The target is sarcosine oxidase subunit gamma from Candidatus Pelagibacterales, or possibly one domain of it: MLNYNSPLVKENSYSELSMKVINPIMKLIIRGKKREFLSGVGKAINMILPTESCTSSTSNDTTALWLSPDEWMILSNNVIDKNTNSYEQENHLINNISKINLGAVVDVTDQYVLINIEGKKIFDLLSTGCPFNFNDFRNKKGGVIQSLMAKIDIIVHHKEINNVNLLVRRSFSEHLYSFLSDAASRI

The starting design is a 68-residue minibinder: PPPGTQLVPPEQFVRAARIYAQGDEELSEERLAAMLERARERGNGQVTLAEFYEIDAEAADEVDRARQ

Here is the predicted structure of the unmutated complex.
Amino acid sequence: MLNYNSPLVKENSYSELSMKVINPIMKLIIRGKKREFLSGVGKAINMILPTESCTSSTSNDTTALWLSPDEWMILSNNVIDKNTNSYEQENHLINNISKINLGAVVDVTDQYVLINIEGKKIFDLLSTGCPFNFNDFRNKKGGVIQSLMAKIDIIVHHKEINNVNLLVRRSFSEHLYSFLSDAASRI
Amino acid sequence: PPPGTQLVPPEQFVRAARIYAQGDEELSEERLAAMLERARERGNGQVTLAEFYEIDAEAADEVDRARQ
Repeated sequence: MLNYNSPLVKENSYSELSMKVINPIMKLIIRGKKREFLSGVGKAINMILPTESCTSSTSNDTTALWLSPDEWMILSNNVIDKNTNSYEQENHLINNISKINLGAVVDVTDQYVLINIEGKKIFDLLSTGCPFNFNDFRNKKGGVIQSLMAKIDIIVHHKEINNVNLLVRRSFSEHLYSFLSDAASRI
Repeated sequence: PPPGTQLVPPEQFVRAARIYAQGDEELSEERLAAMLERARERGNGQVTLAEFYEIDAEAADEVDRARQ
């Protein structure tokens, strides 16, 4: 019998931490500066796009992460593996944004992996390989930063107290997860 | 407003309005002023998300008419 790590139940628990790879959700990167573009995207996802650096906004099951003055990542939390509903929601967003033709939308669903980390020691864990100073960030629900973890690019989304999501490119996700698991066992 | 209605805090309104107004460099101050005036007309610091987008569209139309 072949013993594959089942595709990897990438889920581990430690004394004051747990981490797991989240099932794929829709992920879009959008870029644009023009008023009509920003208004069109905001209407389509039922929010005002975050306009302050390092912030996010959530409405219903859609979240927008601020990445730069003209760039956001749009995440939908509840649509993967559903019938045509997830496909219809993605098409609706893309169609509304594409009609504006004053910016760009790129589907990055398969290019990024979400790693959820919960617990009191999240920022102790991240500080083992991330140069960012989390002292203020740990108190900012909805905060977003881009940094490095063990020299791998990450986006950190502070969802709520003791709960963060990391976004990492798929090609680096197994390496990052292994680093996190090893670090978590030592803290 | 009905329960569950998204409200836009005044600070968020002003910040977003400034960014939206910048898309029209020549008239950005006029655009911002139009948005702020329409917000005052609609209710004293409690603007809904829907109202924000209505205000944005109305201010755009006002500025476009002024250019003609």

The site on the target runs from a helical stretch (Arg35, Leu38, Ser39, Gly42 and Lys43) into a loop (Asn46, Met47, Ile48, Thr51 and Glu52), with Ser59 on a strand. The binder meets it mainly with its N-terminal loop and its first and third helices. Every structure and binding effect described here is computed, and none has been measured. Each mutant is built on and compared with the current lead, initially the starting design.

What does D56Q do? Asp56, in the binder's third helix, forms a salt bridge with the target's Arg35 and a hydrogen bond to Ser39.

Result: The mutation is predicted to weaken binding sharply, leaving no reliable bound pose. Glutamine can hydrogen bond, but it probably cannot replace the negative charge facing Arg35.

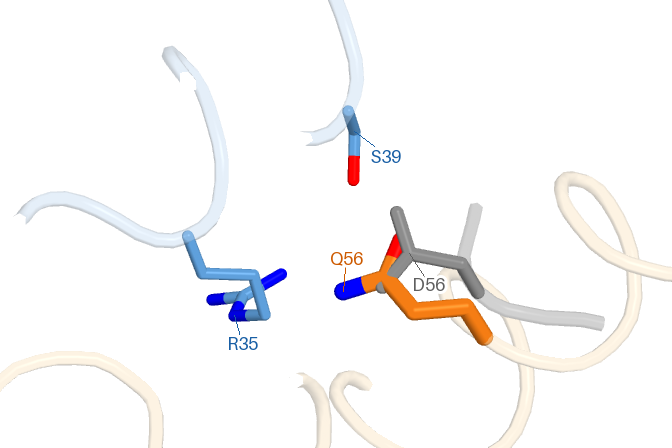
D56Q beside the target's Arg35 and Ser39, with the old side chain in gray, the new one in orange and target residues in blue. The close-ups each come from a single predicted structure, whose polar contacts are dashed; some don't hold up in repeat predictions, and the text doesn't count them.

How does L49F fare? The binder's Leu49, also in the third helix, rests against the target's Asn46, Met47 and Ile48.

Result: Predicted binding is much weaker, and the model cannot place the binder with confidence. A rigid ring may fit poorly where branched leucine nestles against the loop.

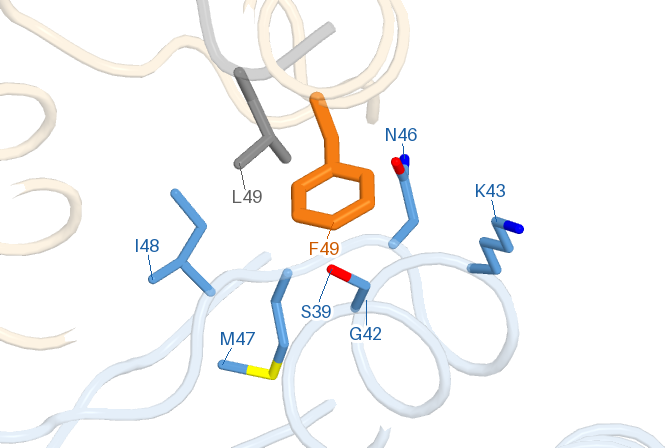
L49F with target residues including Asn46, Met47 and Ile48.

What about Y20F? Tyr20, in the binder's first helix, lies against the target's Arg35, Leu38 and Ser39 and hydrogen bonds to the Leu38 backbone.

Result: This is predicted to strengthen binding, and the mutant becomes the current lead. Phe20 keeps the same packing without the hydrogen bond. The ring seems to be what matters, and the hydroxyl may not repay the cost of shedding its water.

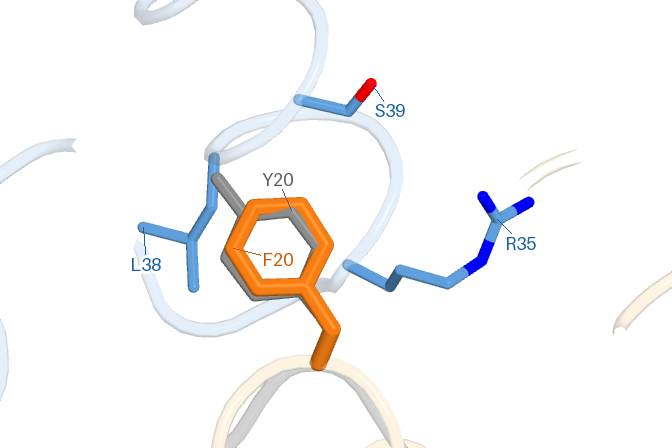
Y20F beside the target's Arg35, Leu38 and Ser39.

What happens with E41R? Glu41 sits in the binder's second helix and makes no lasting contact with the target.

Result: Predicted binding strengthens, so Arg41 joins Phe20 in the current lead. The arginine does not engage the target either. Elsewhere, the binder's Gly4 gains a backbone hydrogen bond to the target's Asn46, while Gln6 loses its bond to the target's Ser59. The effect is presumably indirect.

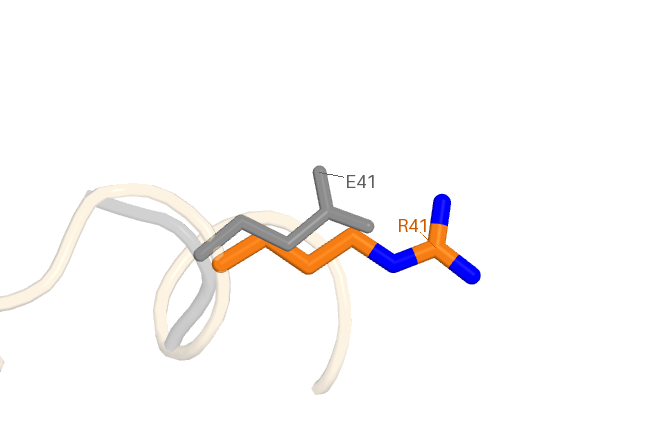
E41R, with no target residue close enough to draw.

Does Q22E make a difference? Gln22, in the loop after the binder's first helix, has no persistent target contact.

Result: Predicted binding is essentially unchanged, and the mutation is not kept. Glu22 also stays clear of the target, which probably explains why the added charge matters little.

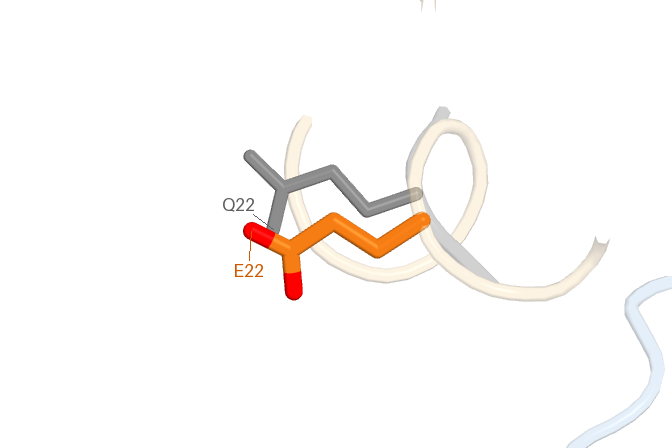
Q22E, with no target residue in range.

How do Q12L and G23P fare together? Gln12, in the binder's first helix, only grazes the target's Ile48, and the loop residue Gly23 has no regular target contact.

Result: The pair is predicted to weaken binding greatly, and no dependable pose emerges. Proline could strain a turn that suits glycine, but this mutant cannot separate the two effects.

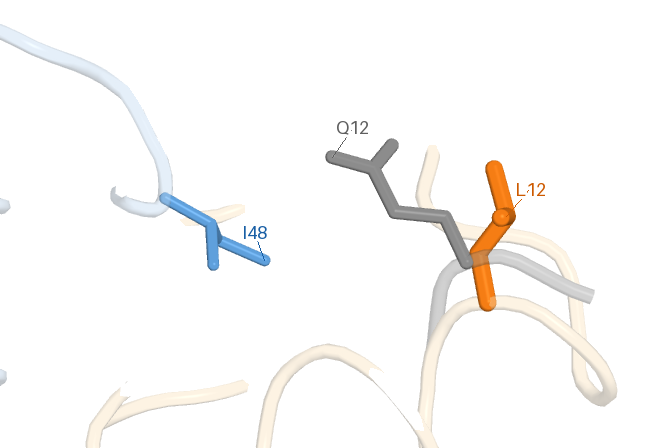
Q12L near the target's Ile48, with the mutant laid onto the earlier design's pose.

What does F20Q do? The binder's Phe20 covers the target's Arg35, Leu38 and Ser39.

Result: Predicted binding falls steeply, with no trustworthy pose. Tyrosine and phenylalanine both offer this patch a broad, flat ring, which a flexible polar amide likely cannot imitate.

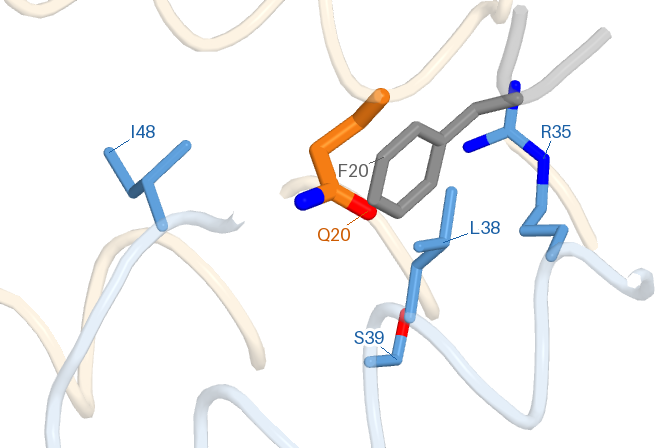
F20Q among the target's Arg35, Leu38, Ser39 and Ile48.

And Q12L by itself? The binder's Gln12 again starts out just brushing the target's Ile48.

Result: Even without G23P, it is predicted to weaken binding greatly. Leu12 makes no sustained target contact. The binder's Arg15 gains packing against the target's Glu52, but the Gly4 bond to Asn46 disappears. A nearby isoleucine does not guarantee leucine a partner, and the contacts do not explain so large a drop.

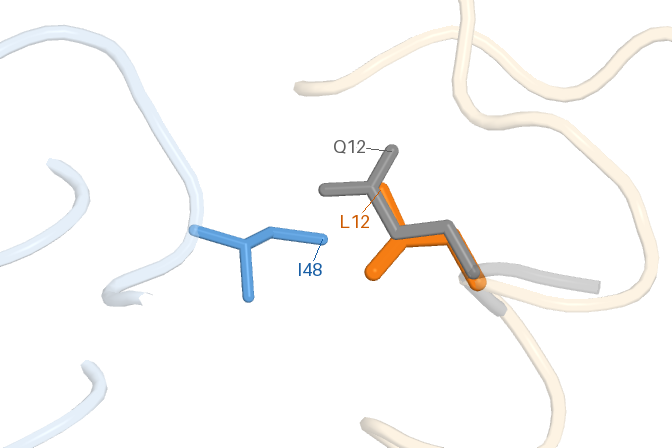
Q12L on its own, near the target's Ile48.

What comes of L49M? The binder's Leu49 touches the target's Asn46, Met47 and Ile48.

Result: Binding is predicted to be far weaker. Met49 keeps Asn46 and Met47 but loses Ile48, and the interface rearranges. The binder's Pro2, Pro3 and Gly4 gain contacts with the target's Asn46, His92 and Lys43, respectively. Meanwhile Gln6 lets go of the Asn46 backbone, Val8 leaves Ile48, and Arg15 loses its salt bridge to Glu52. Taken with L49F, this suggests that leucine's shape matters, beyond its being hydrophobic.

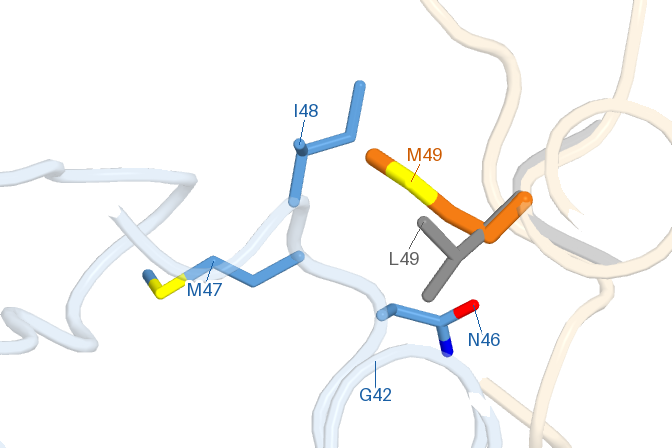
L49M beside the target's Asn46, Met47 and Ile48, with the old binder laid onto the new pose.

How does D56Q behave now that the binder carries Phe20 and Arg41? Here Asp56 both packs against the target's Arg35 and forms a salt bridge with it.

Result: Once again, the mutation is predicted to weaken binding sharply. There is a pose this time, but Gln56 only skims Arg35 and Ser39. The same outcome in two backgrounds points to the value of the charge pair.

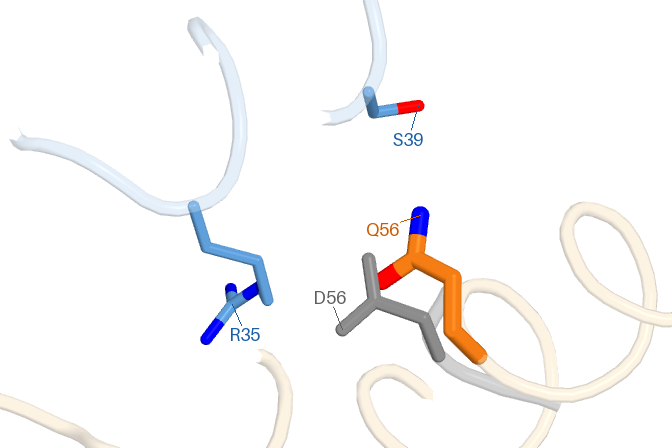
D56Q in the newer background, beside the target's Arg35 and Ser39.

What about A16D with Y53W? Ala16, in the binder's first helix, touches the target's Ile48. Tyr53, in the third, lies along the target's Ser39, Gly42 and Lys43 and hydrogen bonds to the Met47 backbone.

Result: Predicted binding drops heavily, and the binder's placement becomes uncertain. Aspartate puts a charge against a hydrophobic side chain, while tryptophan adds bulk and removes the hydroxyl. Either or both could be responsible.

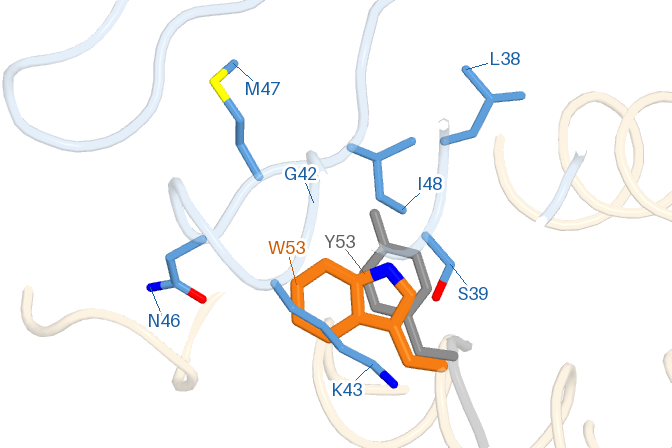
Y53W with target residues including Ser39, Gly42, Lys43 and Met47.

What does R31E do? Arg31, in the binder's second helix, sits close to another positive charge, the target's Arg35.

Result: The reversal is predicted to weaken binding severely, with no convincing pose. The contacts do not explain this, since glutamate should relieve the repulsion. Arg31 may help organize the binder's own acidic side chains.

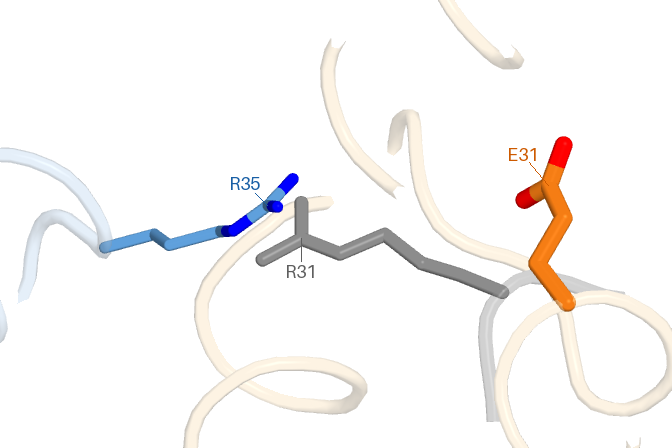
R31E near the target's Arg35.

What happens when E29R is combined with R41E? Both positions are in the binder's second helix, and neither Glu29 nor Arg41 holds a target contact.

Result: Predicted binding weakens. Neither new residue engages the target, and the binder's Gly4 loses the bond to Asn46 that arrived with Arg41. That fits with undoing E41R, although E29R may contribute too.

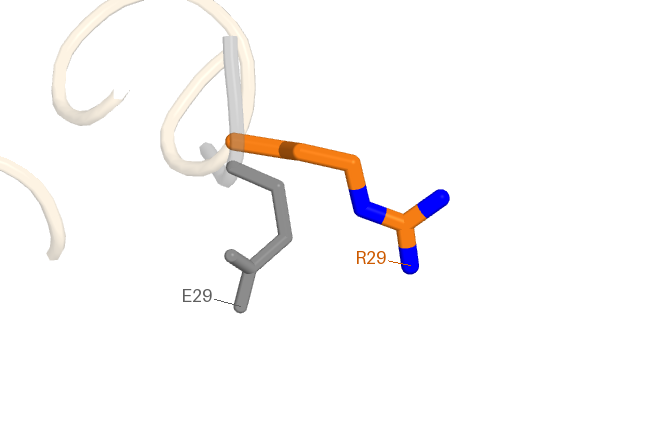
E29R, with no target residue near enough to show.

How does F20Y fare alongside F52V? The binder's Phe20 meets the target's Arg35, Leu38 and Ser39, while Phe52, in the third helix, leans on the target's Ile48.

Result: A large loss of binding is predicted, and no pose is credible. Tyr20 allowed a pose in the starting design, so suspicion falls on the smaller Val52 leaving a gap by Ile48, though F52V is not tested alone.

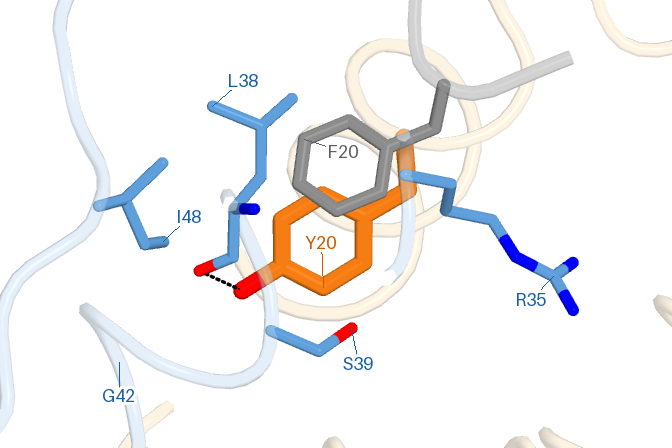
F20Y with target residues including Arg35, Leu38 and Ser39.

What do D24K and A60N do together? The binder's Asp24 is a loop residue without a stable target contact, and Ala60, in the third helix, touches the target's Arg35.

Result: They are predicted to weaken binding substantially. Asn60 still meets Arg35, and Lys24 finds no partner. The binder's Gln6 regains the target's Ser59, while Gly4 loses Asn46. A more positive binder may suit the Arg35 region less well, but neither mutation can be singled out.

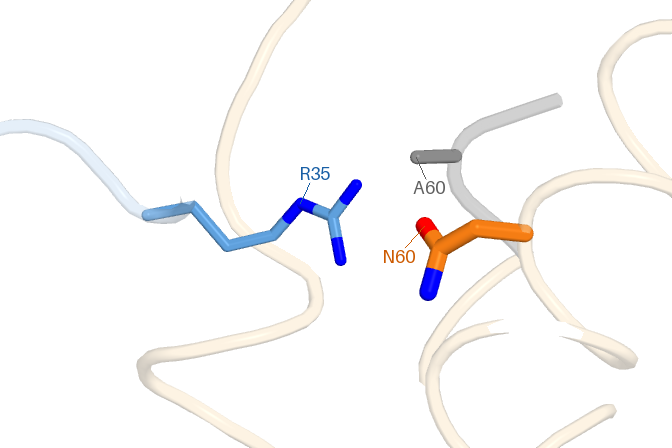
A60N beside the target's Arg35.

What about Y53R? The binder's Tyr53 spans the target's Ser39, Gly42 and Lys43, with a hydrogen bond to the Met47 backbone.

Result: Computed binding is far weaker, and the pose can no longer be trusted. Arginine probably cannot reproduce the ring's fit over the shallow surface at Gly42, and it brings a positive charge toward Lys43.

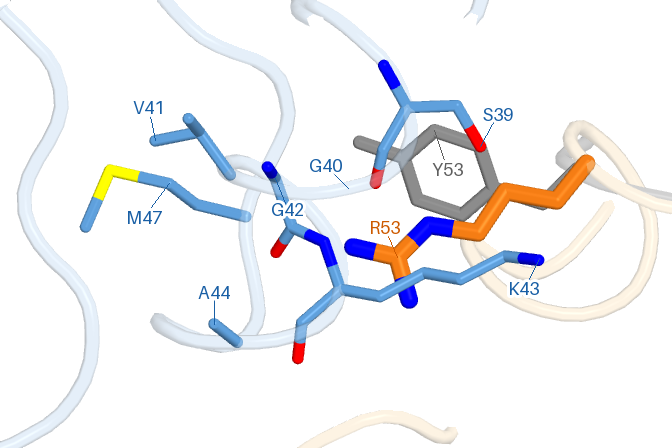
Y53R near the target's Ser39, Gly42, Lys43 and Met47, with the mutant laid onto the earlier design's pose.

How does D24Y fare? The binder's Asp24, in its loop, keeps no steady hold on the target.

Result: This is predicted to weaken binding greatly. Tyr24 makes no lasting contact, and again the binder's Gln6 picks up Ser59 as Gly4 releases Asn46. Both mutants at position 24 remove an aspartate, so its charge or its effect on loop shape may matter, though the contacts here do not show how.

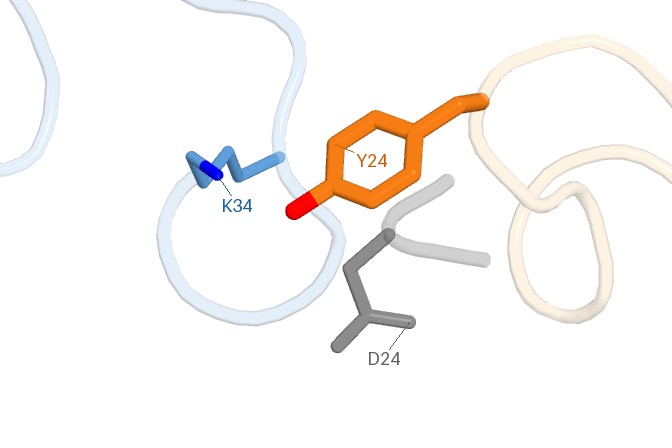
D24Y near the target's Lys34, with the old binder laid onto the new pose.

What comes of P9S with I55V? Pro9 lies in the loop before the binder's first helix and Ile55 in its third helix, and neither has a lasting target contact.

Result: The pair is predicted to strengthen binding and becomes the current lead. Neither new residue engages the target, but the binder's Gln12 now packs against the target's Ile48, Arg15 against Thr51, and Asp24 forms a salt bridge with Arg35. The binder's Arg31 is no longer close to Arg35, and Asp56 keeps its salt bridge while losing its packing there. Serine may cap the first helix, or valine may let the helices settle differently, but the credit cannot be divided.

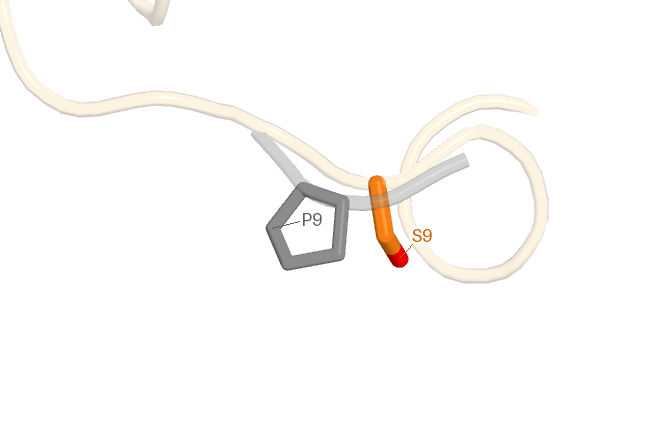
P9S, with no target residue close enough to draw.

The best design overall carries P9S, Y20F, E41R and I55V. It has a confidently modelled interface and is predicted to bind far more strongly than the starting design: PPPGTQLVSPEQFVRAARIFAQGDEELSEERLAAMLERARRRGNGQVTLAEFYEVDAEAADEVDRARQ

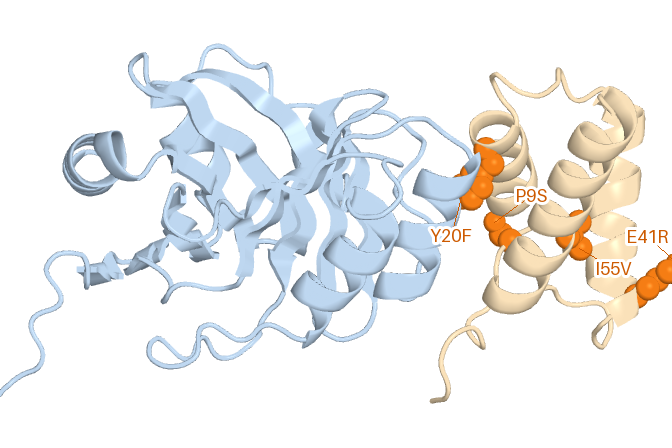
The whole final complex, with the target in pale blue, the binder in pale orange and side chains that differ from the start as orange spheres.

So what does this target want? The predictions favor a close-fitting, mostly hydrophobic cover for its Ile48, supplied by the binder's Val8, Gln12, Ala16, Leu49 and Phe52. Leucine is preferred at 49 and glutamine at 12. Against the target's helix they favor aromatic rings, with phenylalanine at 20 and tyrosine at 53, whose hydroxyl can reach the Met47 backbone.

They also favor negative charge around the target's Arg35, from the binder's Asp56, Asp24 and Glu25, with Ala60 packed alongside. At the edges, the binder's Arg15 pairs with Glu52 and joins Ile19 against Thr51, while Gly4 and Gln6 hydrogen bond to Asn46. Away from the interface, the favored residues are Arg41 and the combination of Ser9 and Val55.

The computed results argue against neutralizing Asp56, replacing Asp24, reshaping Leu49, putting leucine at 12, or trading the rings at 20 and 53 for flexible polar side chains. They also warn against reversing Arg31 just because it sits near a like charge.